A glutamate on a loop of the target, reached by both chains of the starting antibody Fv, is the landmark of this site. The target is a bacterial mRNA interferase toxin of the RelE/StbE family, from a type II toxin-antitoxin system. All structures and binding effects here are model predictions, not experimental findings.

Target sequence: MIRVIYARAFDKQYKKLPAPLRLKFKERRDIFLEDPLSPILNKHKLHGEYGGLFGINVTGDYRAVYRNIDEETIEFIAIGTHHQLYGS

Starting Fv: VH: EVQLLESGGGLVQPGGSLRLSCAASGFTFSDYAMMWVRQAPGKGLEWVSSINKGGSSTFYADTVKGRFTISRDNSKNTLYLQMNSLRAEDTAVYYCARGRGSSPALIAYWGQGTLVTVSS VL: QSALTQPASVSGSPGQSITISCTGTSSNNLDKNYVSWYQQHPGKAPKLMIYDDDERRSGVSNRFSGSKSGNTASLTISGLQAEDEADYYCSSYVSRSTRVFGTGTKVTVL

Here is the predicted structure of the unmutated complex.
Amino acid sequence: MIRVIYARAFDKQYKKLPAPLRLKFKERRDIFLEDPLSPILNKHKLHGEYGGLFGINVTGDYRAVYRNIDEETIEFIAIGTHHQLYGS
Amino acid sequence: EVQLLESGGGLVQPGGSLRLSCAASGFTFSDYAMMWVRQAPGKGLEWVSSINKGGSSTFYADTVKGRFTISRDNSKNTLYLQMNSLRAEDTAVYYCARGRGSSPALIAYWGQGTLVTVSS
Amino acid sequence: QSALTQPASVSGSPGQSITISCTGTSSNNLDKNYVSWYQQHPGKAPKLMIYDDDERRSGVSNRFSGSKSGNTASLTISGLQAEDEADYYCSSYVSRSTRVFGTGTKVTVL
């Protein structure tokens, strides 16, 4: 199994989310681990402050940001609305 | 330490059959997608087949579809490739390959390969 | 099955930089997919070098870098060394477990 770790900033943001959104993230994480190119995830490279990182869709507005640590490990960095993460 | 060890290669006549095995160790085999990739002598790499961690989904290159069957036994940590109706163009080194967790999107680990020669 | 296109060979002198191109097809457009790169020395199994277009596998020298623009991916080797002499393959994962390799490039260190 790919190793998933969570940054402190992610944990703070995550625990503030309503339970349905936390469950939705777990669903999307599990889809990502099976097929990172699944269309529902819309995996995309980020720019600006998050340059070099990737985004995936959790809901229509909510995103999760991750980076590759190595070929076996990813780290989720942040979760929030598009505006909260990117300012737009 | 991740280890993949292929076996079952050898010399076979056209129309014949062989079954390749790949013994896996150093990781929880049932959590990983697995693949076969082959390389004809002096040629490039060709993806042959993939199987998901549970074995419920299998995928094949058009060049082998209908003749080859990928399978796995998670209780034995072993991946298989049944090769039927072999042709001269199936002559290759066959590599066992492991995905990135349950995803075949990345080939992080490769076995040493086993040679299959199809010749009269 | 359409392979990704690579030059058959690329050469350079020690210390130089070289670049290996990898071009997709209409059915395997690299713009929408992520590219990995594999190094293979003679008689050895391939080794993953780069994944997700530009991420280095742990333990791979920072002399190796990947990039992608549109339908073309590139592997650049800076500070070329004798041990870099090998075959190099790009690969693209197409969703639902379909994978395509490039035609391969032999790198020669002069």

That glutamate is E71. Antibody residues are marked HC (heavy chain) or LC (light chain) and numbered sequentially along each chain; unmarked residues are the target's. Each variant is built on the template, the best design so far, and compared with it.

## Variant 1

Q: HC R100 packs against I2 and E71 and hydrogen-bonds to N68 and the D70 and E71 backbone. LC Y34 lies against L37, K43, K45 and F54. LC D52 pairs with K43 and contacts F54 and N68. Is HC R100K + LC Y34L + LC D52L expected to keep, gain or lose binding?

A: It is likely to lose a great deal. The model cannot place the antibody reliably, and blame cannot be divided among the substitutions.

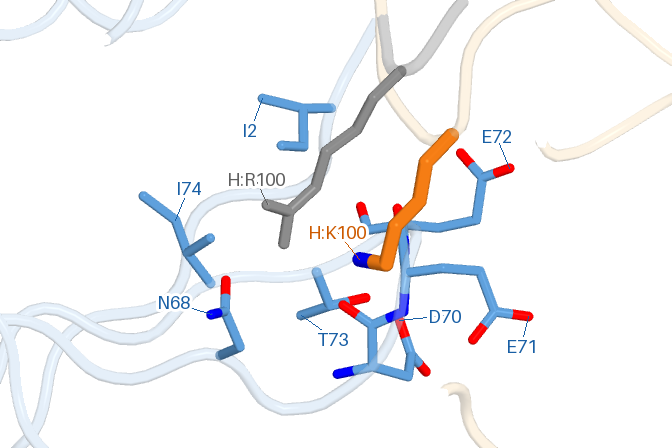
HC R100K, laid onto the template's pose near I2, N68, D70 and E71, with the old side chain gray, the new one orange and target residues blue. In every panel, a dashed line is a polar contact in that particular model; the discussion ignores those that don't recur across predictions.

## Variant 2

Q: LC D52, in CDR-L2, forms a salt bridge with K43. With LC D52P alone, would the modelled grip be firmer?

A: No, far weaker, with no dependable pose. Proline removes the charge and constrains the backbone, and either could be responsible.

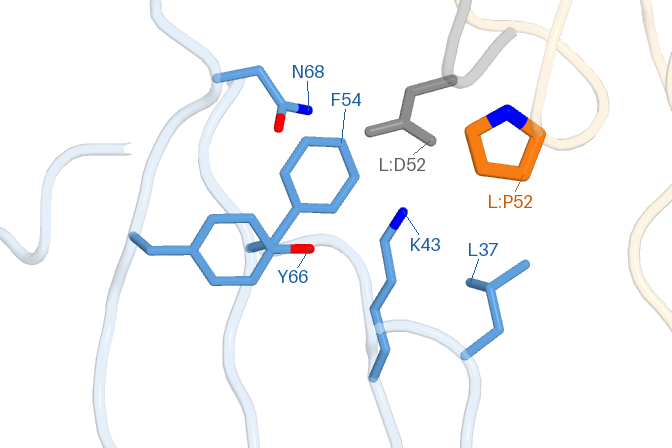
LC D52P near K43, F54 and N68.

## Variant 3

Q: HC A105, in CDR-H3, grazes P36. Can HC A105T out-bind the template in prediction?

A: No, it ties and is not adopted. Threonine packs against P36, apparently to little benefit.

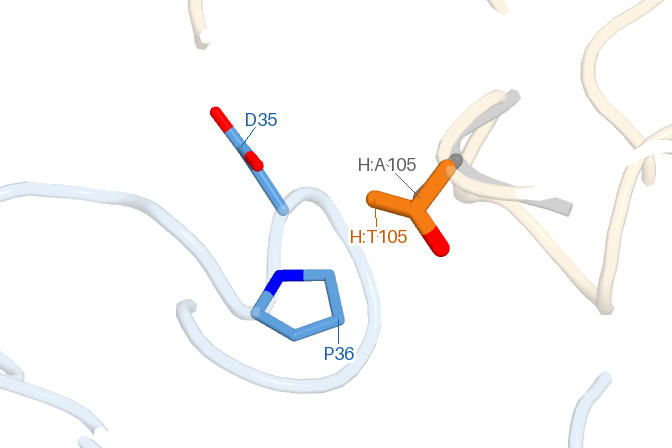
HC A105T beside D35 and P36.

## Variant 4

Q: HC S103 skims L33 through P36, LC R57 forms a salt bridge with E71, and LC Y93 rests on L37. Is HC S103V + LC R57L + LC Y93L predicted to hold on as well as the template?

A: No, much less well, and its placement is uncertain. Losing the charge partner of E71 is one possible cause.

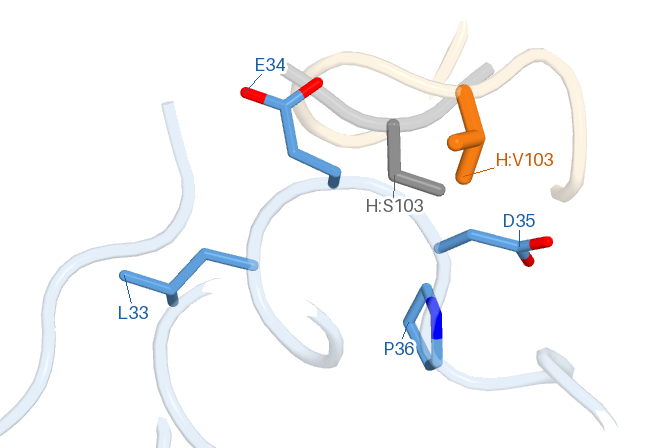
HC S103V beside L33, E34, D35 and P36.

## Variant 5

Q: LC Y34 covers the patch around L37 and F54, LC D54 pairs with K45, and LC E55 brushes G52, F54 and N68. Is the computed effect of LC Y34S + LC D54E + LC E55R on affinity positive, negative or null?

A: Strongly negative, with no trustworthy pose. Serine may leave the patch uncovered, though the other substitutions could contribute.

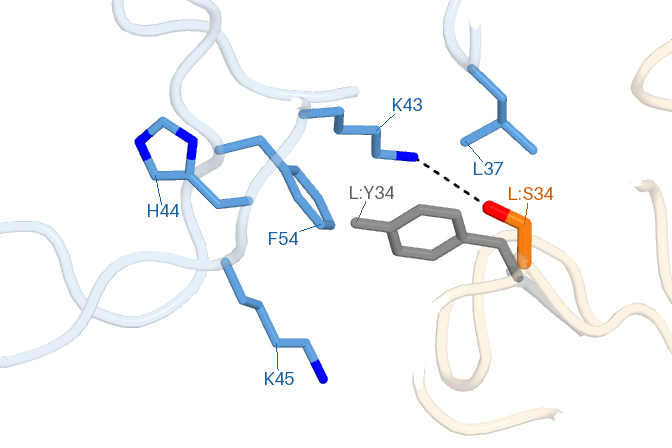
LC Y34S near L37, K43, K45 and F54.

## Variant 6

Q: HC A108, in CDR-H3, only just reaches E72. Would you classify HC A108L as affinity-enhancing, affinity-reducing or neutral?

A: Affinity-enhancing in the model, and it becomes the template. Leucine packs against both E71 and E72. Glutamates have nonpolar stems beneath their charged tips, which probably suit it.

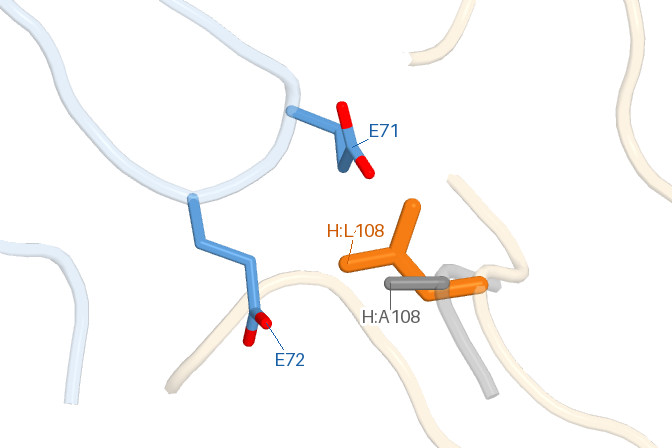
HC A108L beside E71 and E72.

## Variant 7

Q: LC Y34, in CDR-L1, packs against L37, K43, K45 and F54 and hydrogen-bonds to the K43 backbone. Should we expect LC Y34F to keep, gain or lose binding?

A: It is likely to gain, and is carried forward. The ring stays on L37, K43 and F54, but the hydrogen bond goes, and both it and LC D53 lose touch with K45. The contacts do not explain the gain.

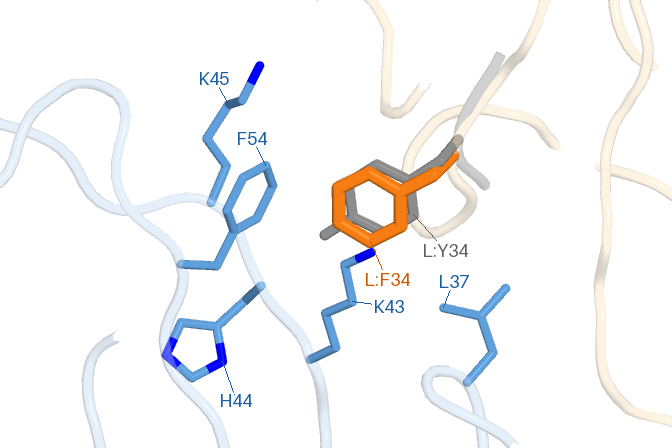
LC Y34F among L37, K43, K45 and F54.

## Variant 8

Q: LC F34 now sits on L37, K43 and F54. Would LC F34Q hold the target more firmly?

A: No, the predicted hold is far weaker. Glutamine scarcely reaches L37 and K43, suggesting that this patch needs a broad nonpolar face.

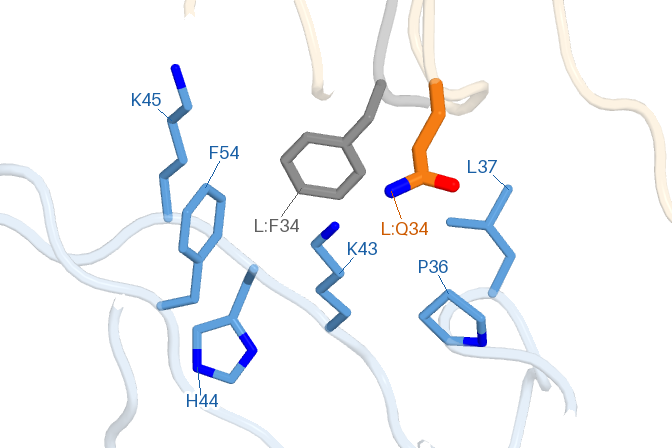
LC F34Q near L37, K43 and F54.

## Variant 9

Q: HC Y32 packs on M1 and hydrogen-bonds to its backbone, LC E55 grazes G52, F54 and N68, and LC Y93 contacts L37. Can HC Y32L + LC E55S + LC Y93N out-bind the template?

A: No, the model calls a tie, so the template stays. Leucine nearly loses M1, serine hydrogen-bonds to N68, and asparagine keeps L37. These positions seem tolerant, unless gains and losses cancel.

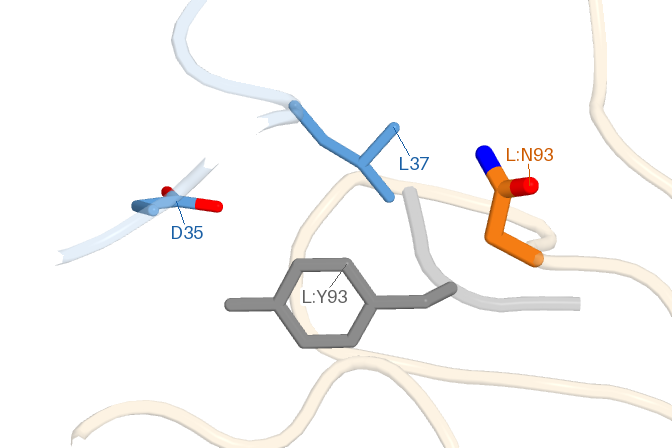
LC Y93N beside D35 and L37.

## Variant 10

Q: HC D31 rests on M1, HC R100 hydrogen-bonds to N68, D70 and E71, and HC A105 now packs on P36. Does HC D31W + HC R100L + HC A105I still hold on as well?

A: No, less well in prediction. Tryptophan keeps M1 and isoleucine keeps P36, while leucine packs on I2 and E72 without arginine's hydrogen bonds. That loss is a plausible cause, though not isolated.

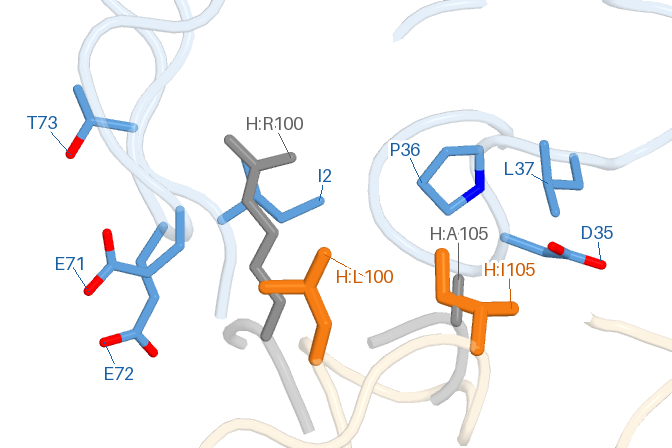
HC R100L + HC A105I near I2, P36, E71 and E72.

## Variant 11

Q: HC G54 has no lasting target contact, LC F34 covers L37, K43 and F54, and LC E55 lies loosely by F54 and N68. Is the modelled effect of HC G54D + LC F34Y + LC E55D positive, negative or null?

A: Null, so nothing is adopted. HC D54 stays out of contact, tyrosine regains the K43 backbone bond, and LC D55 hydrogen-bonds to N68. Extra hydrogen bonds need not improve a design.

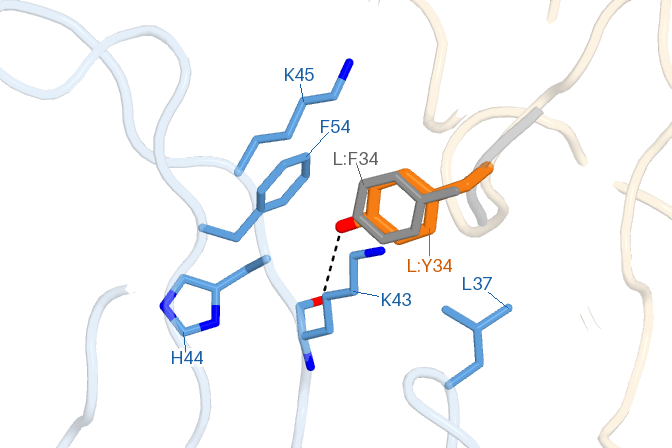
LC F34Y among L37, K43, K45 and F54.

## Variant 12

Q: LC E55, in CDR-L2, makes only glancing contact with G52, F54 and N68. Is LC E55Q affinity-enhancing, affinity-reducing or neutral?

A: Neutral by prediction, and the template stands. Glutamine packs on F54 and LC F34 reaches K45, but the charge here seems to matter little.

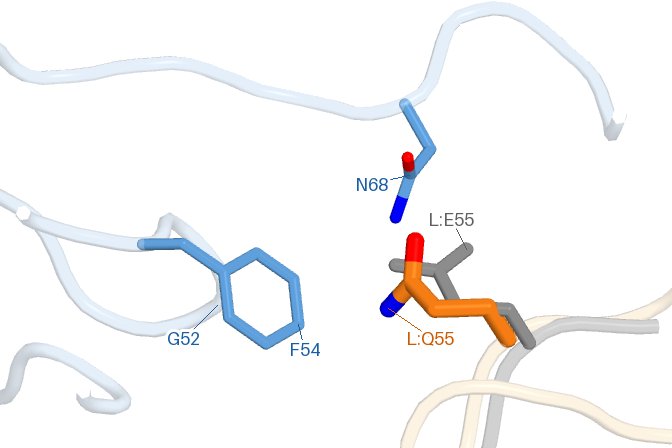
LC E55Q near G52, F54 and N68.

## Variant 13

Q: HC A105 contacts P36, HC L108 lies on E71 and E72, and LC S95 skims D35 and L37. Is HC A105F + HC L108R + LC S95R expected to keep, gain or lose binding?

A: It is likely to lose heavily. Phenylalanine keeps P36, LC R95 finds no stable partner, and HC R108 forms salt bridges with both glutamates. LC R57 stops packing on E71, hinting at competition, though no single substitution can be blamed.

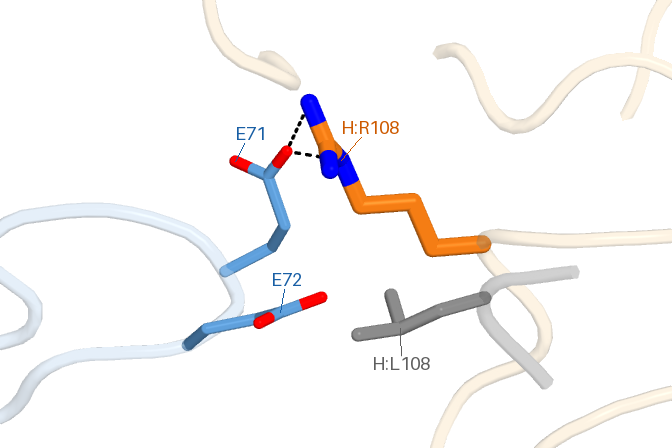
HC L108R beside E71 and E72.

## Variant 14

Q: LC Y51, a framework residue, packs against N68 and E71 and hydrogen-bonds to the D70 and E71 backbone. Would LC Y51R give a firmer computed hold?

A: No, a much looser one. Arginine gains a salt bridge with E71 but forfeits the backbone bonds. Despite new contacts elsewhere, HC R100, HC A105 and HC L108 each lose packing. Tyrosine probably supplies a fit that charge cannot replace.

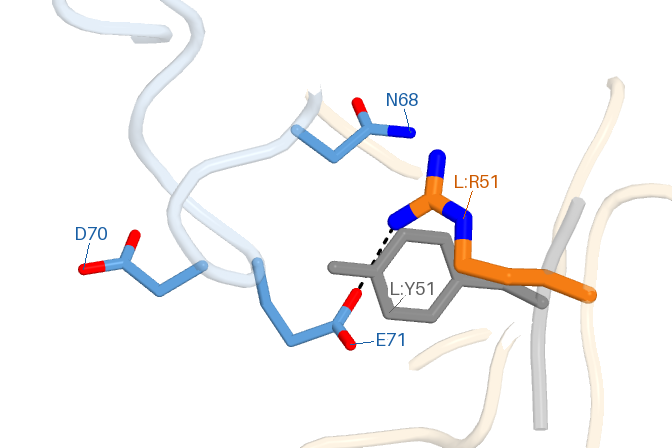
LC Y51R beside N68, D70 and E71.

## Variant 15

Q: LC F34 covers L37, K43 and F54, LC E55 brushes G52, F54 and N68, and LC R99 makes no consistent target contact. Can LC F34W + LC E55Q + LC R99L out-bind the template?

A: Yes, the model says it can, and it becomes the template. Tryptophan extends to H44 and K45, glutamine packs on F54 and hydrogen-bonds to N68, and leucine remains out of contact. HC S102 moves from L33 to E34, while HC R100 loses some contact with D70 and E71. The larger ring is a plausible contributor, since LC E55Q alone is neutral, but the credit belongs to the set.

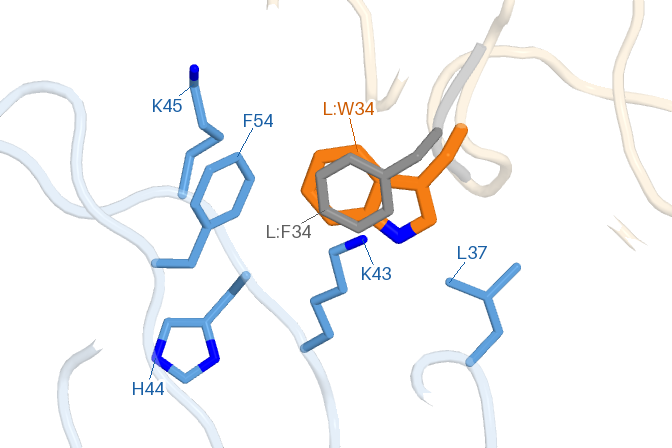
LC F34W among L37, K43, H44, K45 and F54.

## Variant 16

Q: HC L108 packs against E71 and E72. Is HC L108K predicted to hold on just as well?

A: No, less well. Lysine keeps the packing and forms salt bridges with both glutamates, but LC R57 loses its packing on E71, LC S58 a hydrogen bond to it, and LC R96 its contact with P39. Another positive charge may disturb partners already in place.

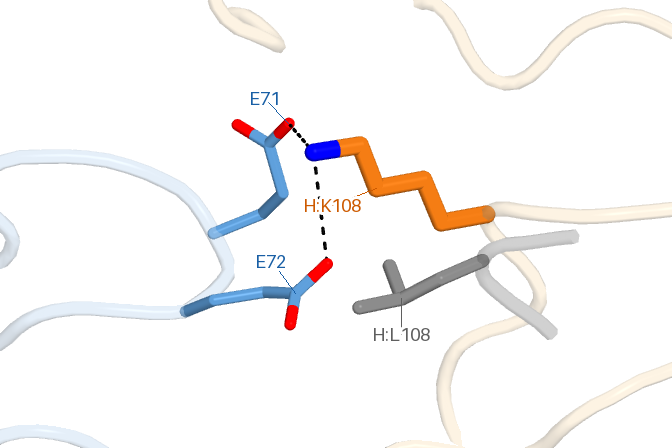
HC L108K beside E71 and E72.

## Variant 17

Q: HC Y109 grazes E72, LC D52 pairs with K43 and packs on F54, and LC Y93 now only brushes L37. Is the computed effect of HC Y109W + LC D52F + LC Y93K positive, negative or null?

A: Strongly negative. The antibody shifts: phenylalanine lands on P36, lysine pairs with D35, and tryptophan still only grazes E72. HC K53 loses its salt bridge with E34. Giving up the K43 pairing may underlie the move.

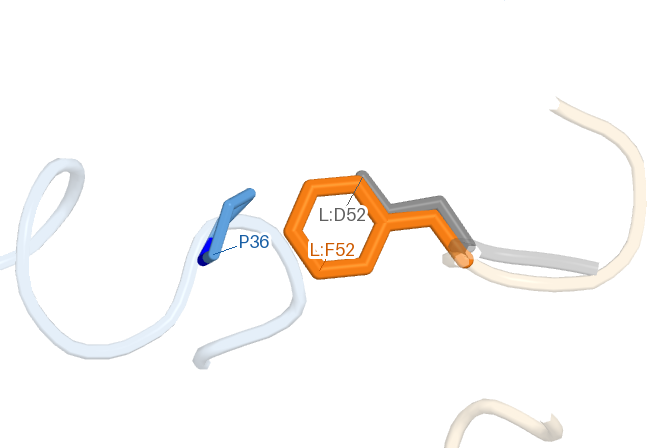
LC D52F near P36, with the old binder laid onto the new pose.

## Variant 18

Q: LC D52 holds K43 by a salt bridge and rests on F54. How would you classify LC D52T: affinity-enhancing, affinity-reducing or neutral?

A: Sharply affinity-reducing in the model. Threonine merely brushes N68, the pose moves, and HC K53 and HC S102 lose bonds to E34. Even a small polar replacement falls short, suggesting that aspartate's charge anchors the interface.

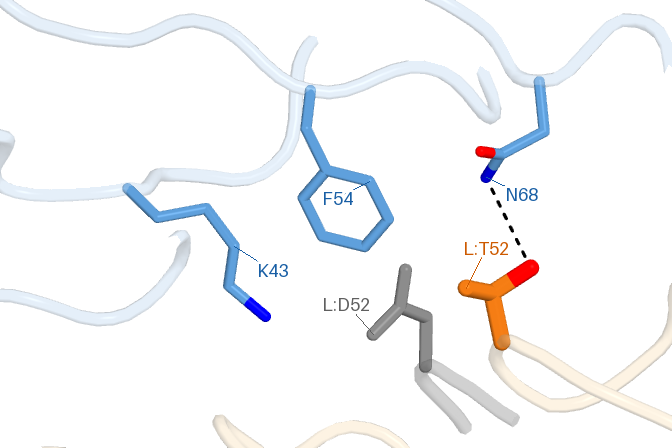
LC D52T near K43, F54 and N68.

## The final design

Variant 15 is the best overall. It carries HC A108L + LC Y34W + LC E55Q + LC R99L, has a confidently modelled interface, and is predicted to bind far better than the start.

Final Fv: VH: EVQLLESGGGLVQPGGSLRLSCAASGFTFSDYAMMWVRQAPGKGLEWVSSINKGGSSTFYADTVKGRFTISRDNSKNTLYLQMNSLRAEDTAVYYCARGRGSSPALILYWGQGTLVTVSS VL: QSALTQPASVSGSPGQSITISCTGTSSNNLDKNWVSWYQQHPGKAPKLMIYDDDQRRSGVSNRFSGSKSGNTASLTISGLQAEDEADYYCSSYVSRSTLVFGTGTKVTVL

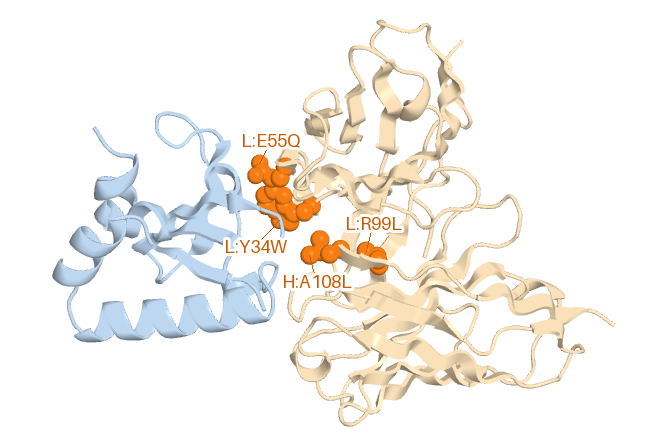
The final complex, with the target pale blue, the binder pale orange and side chains that differ from the start as orange spheres.

## What this target wants

On the face around K43 and F54, the predictions favor aspartate at LC 52 and an aromatic ring at LC 34. At the E71 loop, they favor tyrosine at LC 51 and leucine at HC 108. They also support keeping HC R100 and LC R57, although these are changed only in combinations. LC 55 accepts several polar side chains.

The predictions argue against removing the charge at LC 52, putting small or polar non-aromatic residues at LC 34, and adding positive charge at LC 51 or HC 108. This acidic loop already has charged partners, and the models prefer close packing there to further salt bridges.